# Designing an antibody Fv against a Caudoviricetes membrane lipoprotein

## The starting design

The target is a membrane lipoprotein from an unclassified Caudoviricetes virus, possibly only one domain of it. The binder is an antibody Fv.

Target sequence: MMNKLLILIAALSTPAMAEPVSCDAIGQVAESIMMARQAEQPISKVMALVDGHGMSAVKPLVIEAYKRSSYSTESYQKKAIAEFRNDIELICYEGK

Starting design: VH: EVQLQQSGVELVRAGSSVKMSCKASGYDSSVQVDNWVKQRPGQGLEWIGYNIAFAGYIAYNEKFKGKTTLTVDKSSSTAYMQLRSLTSEDSAVYFCARPQNLLSPAQLAYWGQGTTLTVSS VL: DIQMTQIPSSLSASLGDRVSISCRASQDISGGLNWYQQKPDGTIKLLIYFTKILRSGVPSRFSGSGSGTDYSLTISNLEQEDIATYFCQQGNDPPVTFGGGTKLEIK

In silico complex, binder last:
Amino acid sequence: MMNKLLILIAALSTPAMAEPVSCDAIGQVAESIMMARQAEQPISKVMALVDGHGMSAVKPLVIEAYKRSSYSTESYQKKAIAEFRNDIELICYEGK
Amino acid sequence: EVQLQQSGVELVRAGSSVKMSCKASGYDSSVQVDNWVKQRPGQGLEWIGYNIAFAGYIAYNEKFKGKTTLTVDKSSSTAYMQLRSLTSEDSAVYFCARPQNLLSPAQLAYWGQGTTLTVSS
Amino acid sequence: DIQMTQIPSSLSASLGDRVSISCRASQDISGGLNWYQQKPDGTIKLLIYFTKILRSGVPSRFSGSGSGTDYSLTISNLEQEDIATYFCQQGNDPPVTFGGGTKLEIK
Repeated sequence: MMNKLLILIAALSTPAMAEPVSCDAIGQVAESIMMARQAEQPISKVMALVDGHGMSAVKPLVIEAYKRSSYSTESYQKKAIAEFRNDIELICYEGK
Repeated sequence: EVQLQQSGVELVRAGSSVKMSCKASGYDSSVQVDNWVKQRPGQGLEWIGYNIAFAGYIAYNEKFKGKTTLTVDKSSSTAYMQLRSLTSEDSAVYFCARPQNLLSPAQLAYWGQGTTLTVSS
Repeated sequence: DIQMTQIPSSLSASLGDRVSISCRASQDISGGLNWYQQKPDGTIKLLIYFTKILRSGVPSRFSGSGSGTDYSLTISNLEQEDIATYFCQQGNDPPVTFGGGTKLEIK
């Protein structure tokens, strides 16, 4: 997890012509991914979406999100989303 | 609350260029994703392209490739679209729009009010 | 490119009616279909995303259905504020494409 996520953070932080991606921005991406997981979207559909939109660099984050459980109640879904986002932001801040 | 404010009405001569702006408020500029959509009078909606700034990825509808340049200024959360070599076919309303979900960058939840462009011969 | 065919192009109905708008994709879009409403003043809103999920604040009289290449928008108990042009859209695969629109009028 740590090495794959550090590679992701580095890739997103050094786009060819843009400023480094902030840890908050990486957290927002993680949030969107876990929302898809909690909506029980098939992982194959999520992987195809990120490929189709030139976002293949986030695939390791998709994999990490799909290792976690999904829930049937809205309150547990929101908690799972917030926890995943916080975990990814923590790793991002640790790599700085 | 996310709001997209577009630049004002443009009246320009054929052969010139124009650059429109779209400024977002209530949105984190570090995850900027901007779509642009054309609507000619009495016509449907036509996607021009998007800039997925956090991924460093820009895609254009082939029809607008060479006509259009999309740029962003992350510090002001402002997106720009430049149209060049203007003709009367470019007279339209142009919308900027942003997604609600970063994994679905063309799921257009937030729309600007549109910029009306009139190209005179 | 994925062409989106929207039928009908215009529709006239009475208050309280149920109406349906058809949208067909030239290729399987796996439920990646969105519906937009453009009011007469030109403002555009996302109504439904991923085929059937209503955006927050959209009345429950709006519903979406479909799969594969065939999709529909249904408006039950038609109200005056529903006067608008409706567009379907696929956003899965660039270039992003819209249907031709359906202009809804209340007679």

All structures and binding effects described here are computed, not measured. Numbering is sequential along each chain.

The Fv sits on a largely helical surface. Heavy-chain Tyr50 and the backbone of light-chain Gly91 hydrogen-bond to target His53, while heavy-chain Ile52, Tyr57 and Pro105 pack around it. Heavy-chain Phe54 touches target Val29 and Met55, and heavy-chain Leu102 and Leu103 cover the helix from target Gln28 to Ile33. The light chain also reaches target Lys45 and Leu49.

Each mutant is compared with the parent, the best design so far, and its mutations are carried forward only if it improves on that parent.

## CDR-H2 and the surrounding loops

Heavy-chain Tyr50→Phe is expected to be a much weaker binder. Phenylalanine keeps the ring but lacks the hydroxyl, and the mutant has no reliable pose. This suggests that the hydrogen bond to target His53 helps position the Fv.

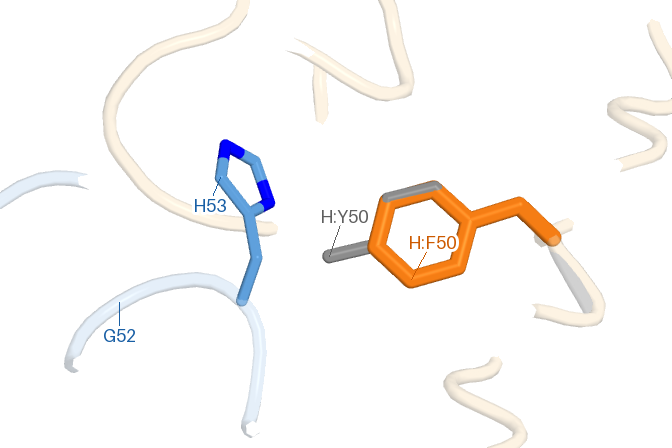
Heavy-chain Tyr50→Phe, laid onto the parent's pose near target Gly52 and His53, with the old side chain gray, the new one orange and target residues blue. Each close-up shows one of several predicted models, with close polar atoms joined by dashes; the discussion ignores those that don't recur across predictions.

With heavy-chain Ser30→Asn and Tyr50→Ile, predicted binding is far weaker, and docking is again uncertain. Ser30 only grazes target Ser22, Asp24 and Ala25 in the parent. The likelier cause is Ile50, which offers target His53 neither ring nor hydroxyl.

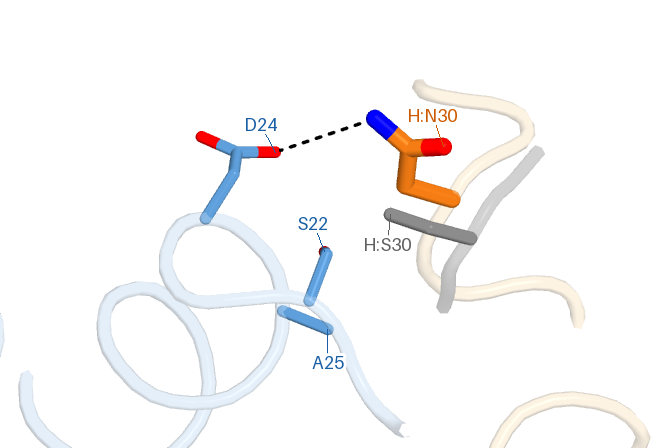
Heavy-chain Ser30→Asn beside target Ser22, Asp24 and Ala25.

Heavy-chain Ser30→Leu with Leu103→Lys also gives much weaker predicted binding and no dependable pose. Leu103 lies against target Ser32 and Ile33, where a charge may be costly to bury, though the change at position 30 could contribute.

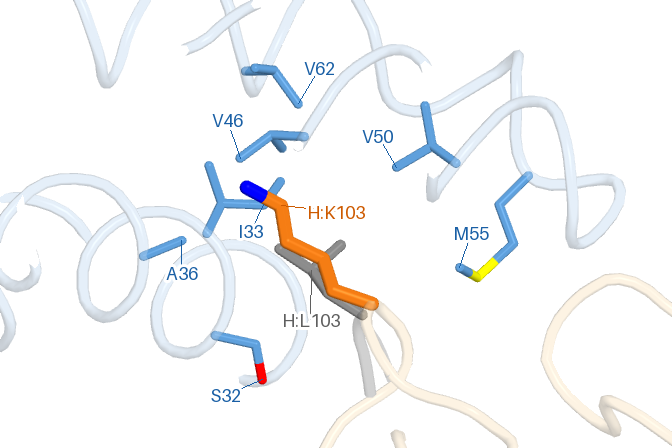
Heavy-chain Leu103→Lys, laid onto the parent's pose near target Ser32, Ile33 and Val50.

Pairing heavy-chain Ile52→Phe with light-chain Phe50→Arg sharply weakens predicted binding. In the parent, Ile52 rests on target His53 and Met55, while light-chain Phe50 has no consistent contact. A larger ring may crowd the site, but the mutant's placement is too uncertain to show this.

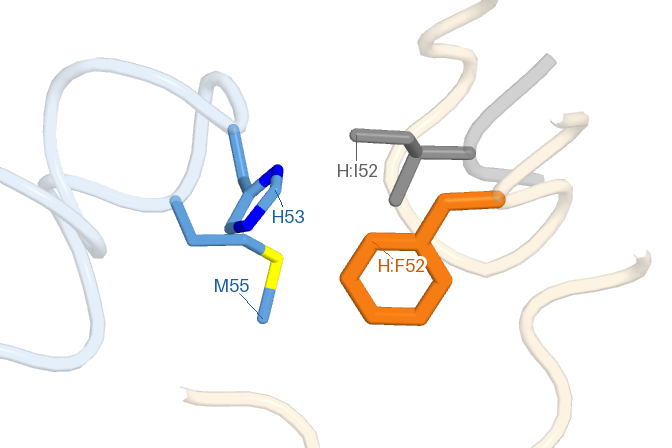
Heavy-chain Ile52→Phe next to target His53 and Met55.

The mutant with heavy-chain Ile52→Thr and light-chain Gly91→Asn is expected to be a far weaker binder. It has no well-defined pose. Threonine offers target His53 and Met55 less nonpolar surface, and a side chain at light-chain position 91 could disturb the backbone hydrogen bond to His53.

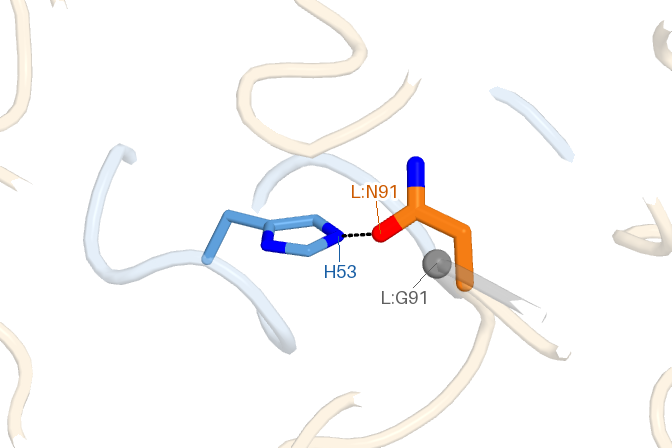
Light-chain Gly91→Asn near target His53.

For heavy-chain Ser30→Asn with Tyr50→Trp, predicted binding is much weaker, with no trustworthy docking. Tryptophan can donate a hydrogen bond, but its bulk and geometry probably prevent it from meeting target His53 as tyrosine does. The peripheral Asn30 is not tested alone.

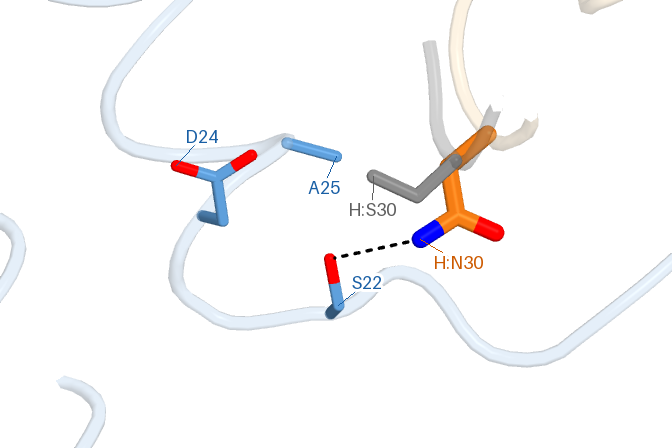
Heavy-chain Ser30→Asn with target Ser22, Asp24 and Ala25.

Heavy-chain Tyr57→His is expected to be a stronger binder and becomes the parent. The smaller ring stays on target Gly54 but leaves His53. Elsewhere, heavy-chain Leu102 gains a backbone hydrogen bond to target Ser32, and light-chain Asn92 loses its packing on target Leu49. The Fv may settle more favorably, since the local contacts alone do not explain the gain.

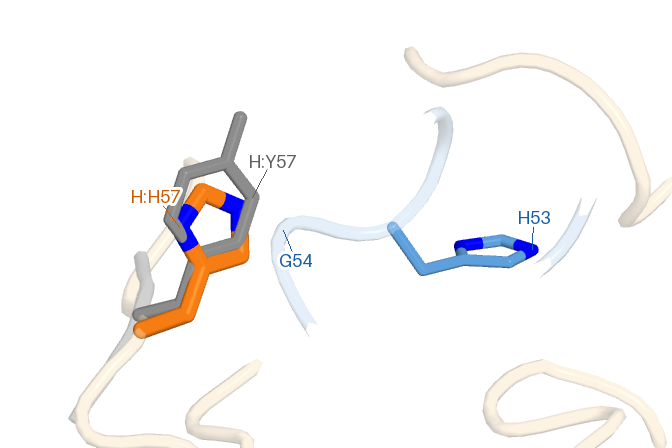
Heavy-chain Tyr57→His beside target His53 and Gly54.

## The loops facing the target's Gln28–Met35 helix

Heavy-chain Leu102→Phe with light-chain Gly91→Ser makes predicted binding far weaker and leaves the pose unresolved. Leu102 fits against target Gln28 and Val29 and bonds to Ser32, so a rigid ring may not suit the space. Serine could equally disrupt Gly91's approach to target His53.

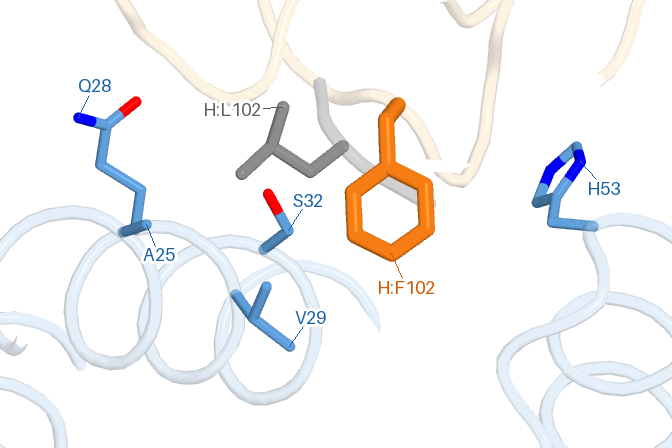
Heavy-chain Leu102→Phe among target Gln28, Val29 and Ser32.

Combining heavy-chain Tyr50→Gly and Phe54→Ile yields much weaker predicted binding. No reliable pose emerges. Glycine removes the side chain that holds target His53, and isoleucine may not span target Val29, Met55 and Val58 as Phe54 does.

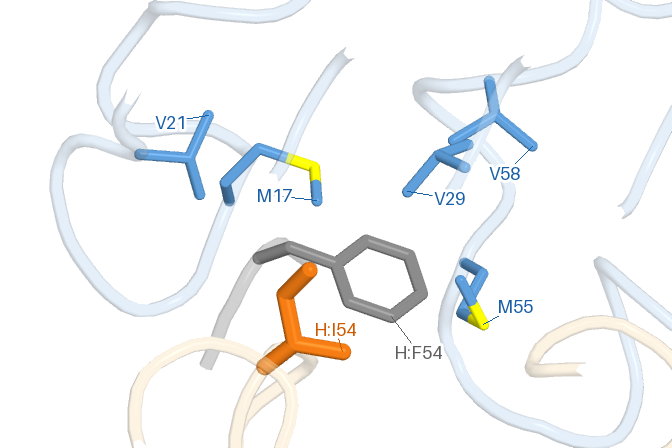
Heavy-chain Phe54→Ile near target Val29, Met55 and Val58.

Heavy-chain Asn101→Gly is expected to be a weaker binder. Asn101 only brushes target Ser32 and Met35, and glycine makes no lasting contact, although heavy-chain Ser30 gains a hydrogen bond to target Asp24. So little contact is lost that added flexibility in CDR-H3 is a plausible cause.

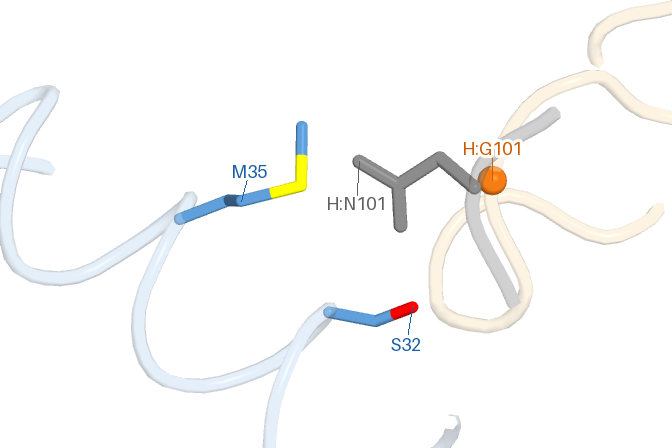
Heavy-chain Asn101→Gly by target Ser32 and Met35.

With heavy-chain Phe54→Leu and Leu103→Arg, predicted binding is far weaker and the docking is uncertain. Leucine gives up the ring over target Val29, Met55 and Val58, while arginine brings a charge toward target Ile33. The result resembles that with Lys103, but neither mutant isolates the charge.

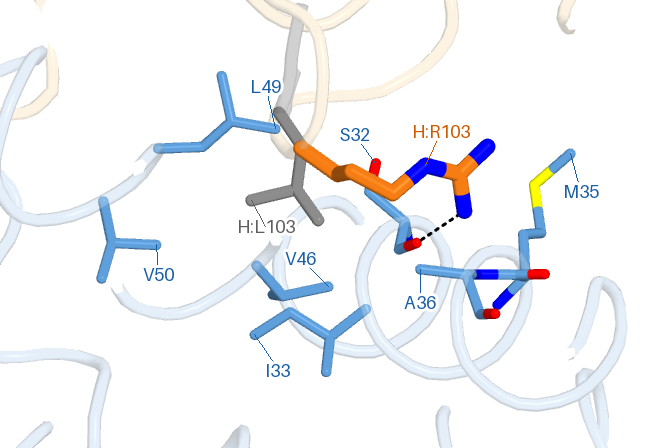
Heavy-chain Leu103→Arg near target Ser32, Ile33 and Val50.

## CDR-H1 and the light-chain loops

Heavy-chain Ser30→Thr with light-chain Gly32→Tyr gives stronger predicted binding, and both mutations are kept. Thr30 remains marginal, skimming target Asp24, Ala25 and Gln28. Where Gly32 had no stable contact, Tyr32 hydrogen-bonds to target Gln41 and packs against Leu49, a pairing that suits its hydroxyl and ring. Heavy-chain Pro105 also reaches target Met55, while light-chain Pro94 leaves target His53. The new tyrosine contacts could explain the gain, but the mutations are not separated.

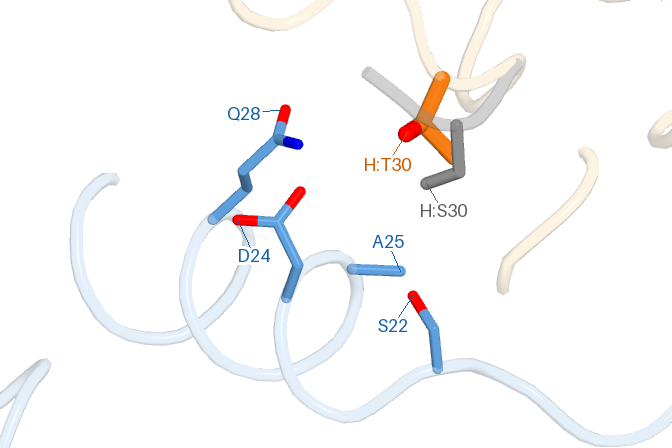
Heavy-chain Ser30→Thr beside target Asp24, Ala25 and Gln28.

The mutant carrying heavy-chain Ser29→Asn and light-chain Asn92→Phe is expected to be a stronger binder, and it replaces the parent. Heavy-chain position 29 has no steady contact before or after. Light-chain Asn92 hardly meets target Leu49 and His53, whereas Phe92 covers the nonpolar Ala48 and Leu49.

CDR-H1 contacts change too: heavy-chain Asp28 bonds to target Gln28, and heavy-chain Val31 packs on target Ala25 and Gln28. Packing on the target is lost for heavy-chain Gln32 (on Ala25), Phe54 (on Val58) and Ala55 (on Met55). Either mutation may therefore contribute.

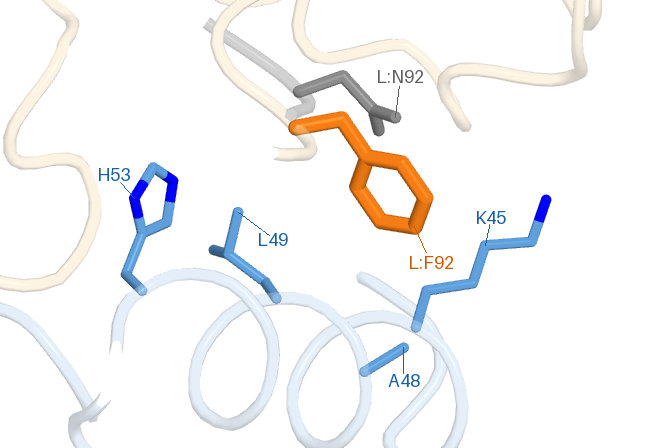
Light-chain Asn92→Phe near target Lys45, Ala48, Leu49 and His53.

Light-chain Asp93→Tyr leaves predicted binding about the same and is not kept. Tyrosine turns a glancing contact with target Gly52 into packing, but light-chain Pro94 loses its contact with target His53. The effects may cancel.

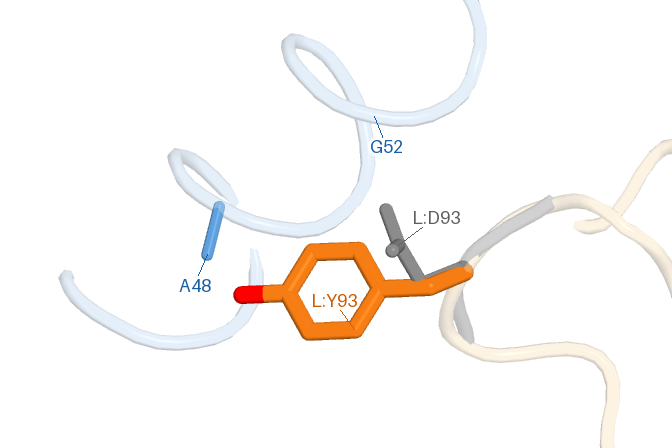
Light-chain Asp93→Tyr beside target Ala48 and Gly52.

## The heavy chain around target His53 and Met55

For heavy-chain Val33→Ile with Ile52→Phe, predicted binding is much weaker. Ile33 just reaches target His53, where Val33 had no regular contact, and Phe52 touches His53 as well as the Met55 that Ile52 contacts. The pose shifts, however. Heavy-chain residues 29 to 31 make new contacts with target Gln28, while heavy-chain Asp28 loses its bond to that residue and heavy-chain His57 leaves target Gly54. The added bulk may push the Fv out of register.

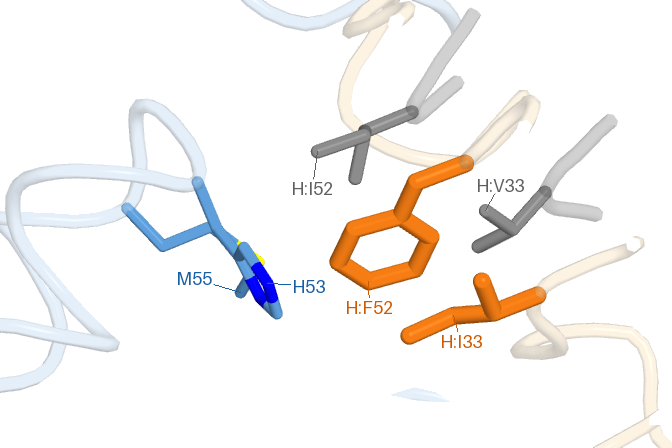
Heavy-chain Val33→Ile and Ile52→Phe near target His53 and Met55.

Heavy-chain Pro105→Ile is expected to be a far weaker binder. Like proline, isoleucine packs on target His53 and Met55. Heavy-chain Asn101 gains packing and a hydrogen bond with target Ser32, and heavy-chain Leu102 reaches target Met55. Meanwhile, heavy-chain Ile52 leaves Met55, and heavy-chain Asp28 loses both its bond to target Gln28 and its unfavorable approach to target Asp24. These exchanges do not explain so large a drop; proline may be holding the loop in shape.

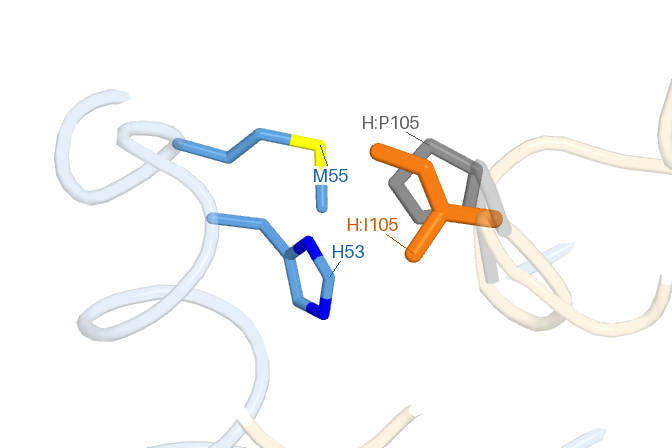
Heavy-chain Pro105→Ile against target His53 and Met55.

## The final design

The best design carries heavy-chain Ser29→Asn, Ser30→Thr and Tyr57→His, with light-chain Gly32→Tyr and Asn92→Phe. Its predicted binding is far stronger than at the start, and its interface is modelled with confidence.

Final design: VH: EVQLQQSGVELVRAGSSVKMSCKASGYDNTVQVDNWVKQRPGQGLEWIGYNIAFAGHIAYNEKFKGKTTLTVDKSSSTAYMQLRSLTSEDSAVYFCARPQNLLSPAQLAYWGQGTTLTVSS VL: DIQMTQIPSSLSASLGDRVSISCRASQDISGYLNWYQQKPDGTIKLLIYFTKILRSGVPSRFSGSGSGTDYSLTISNLEQEDIATYFCQQGFDPPVTFGGGTKLEIK

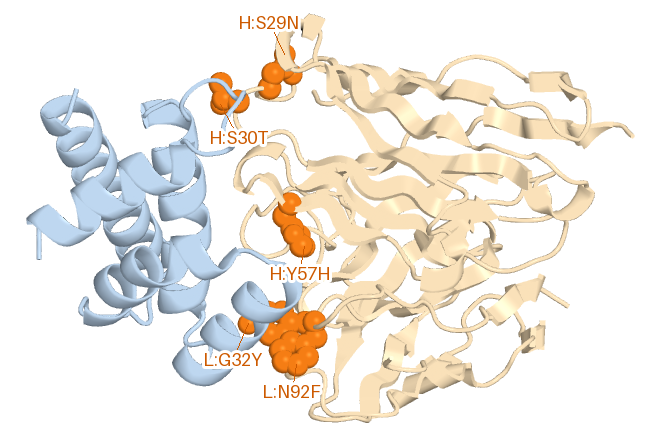
The final complex, with the target pale blue, the binder pale orange and side chains that differ from the start as orange spheres.

## What the target wants from a binder

The predictions favor a snug fit around target His53 and Met55. Heavy-chain Tyr50 supplies a ring and hydroxyl, light-chain Gly91 a backbone hydrogen bond, and heavy-chain Ile52 and Pro105 compact nonpolar packing. At heavy-chain position 57, beside target Gly54, histidine is preferred to tyrosine.

Along the target helix containing Val29 and Ile33, the favored designs keep hydrophobic heavy-chain Val31, Phe54, Leu102 and Leu103, though these are not tested singly. The clearest room for new contacts is around target Gln41, Ala48 and Leu49, which accept light-chain Tyr32 and Phe92. Nearby, target Lys45 forms a salt bridge with light-chain Asp28 and a hydrogen bond with light-chain Ser30.

The predictions argue against removing the heavy-chain Tyr50 hydroxyl, replacing heavy-chain Pro105 with isoleucine, or putting glycine at heavy-chain position 101. Paired mutations also suggest avoiding a positive charge at heavy-chain position 103, extra bulk at heavy-chain position 52, and a side chain at light-chain position 91.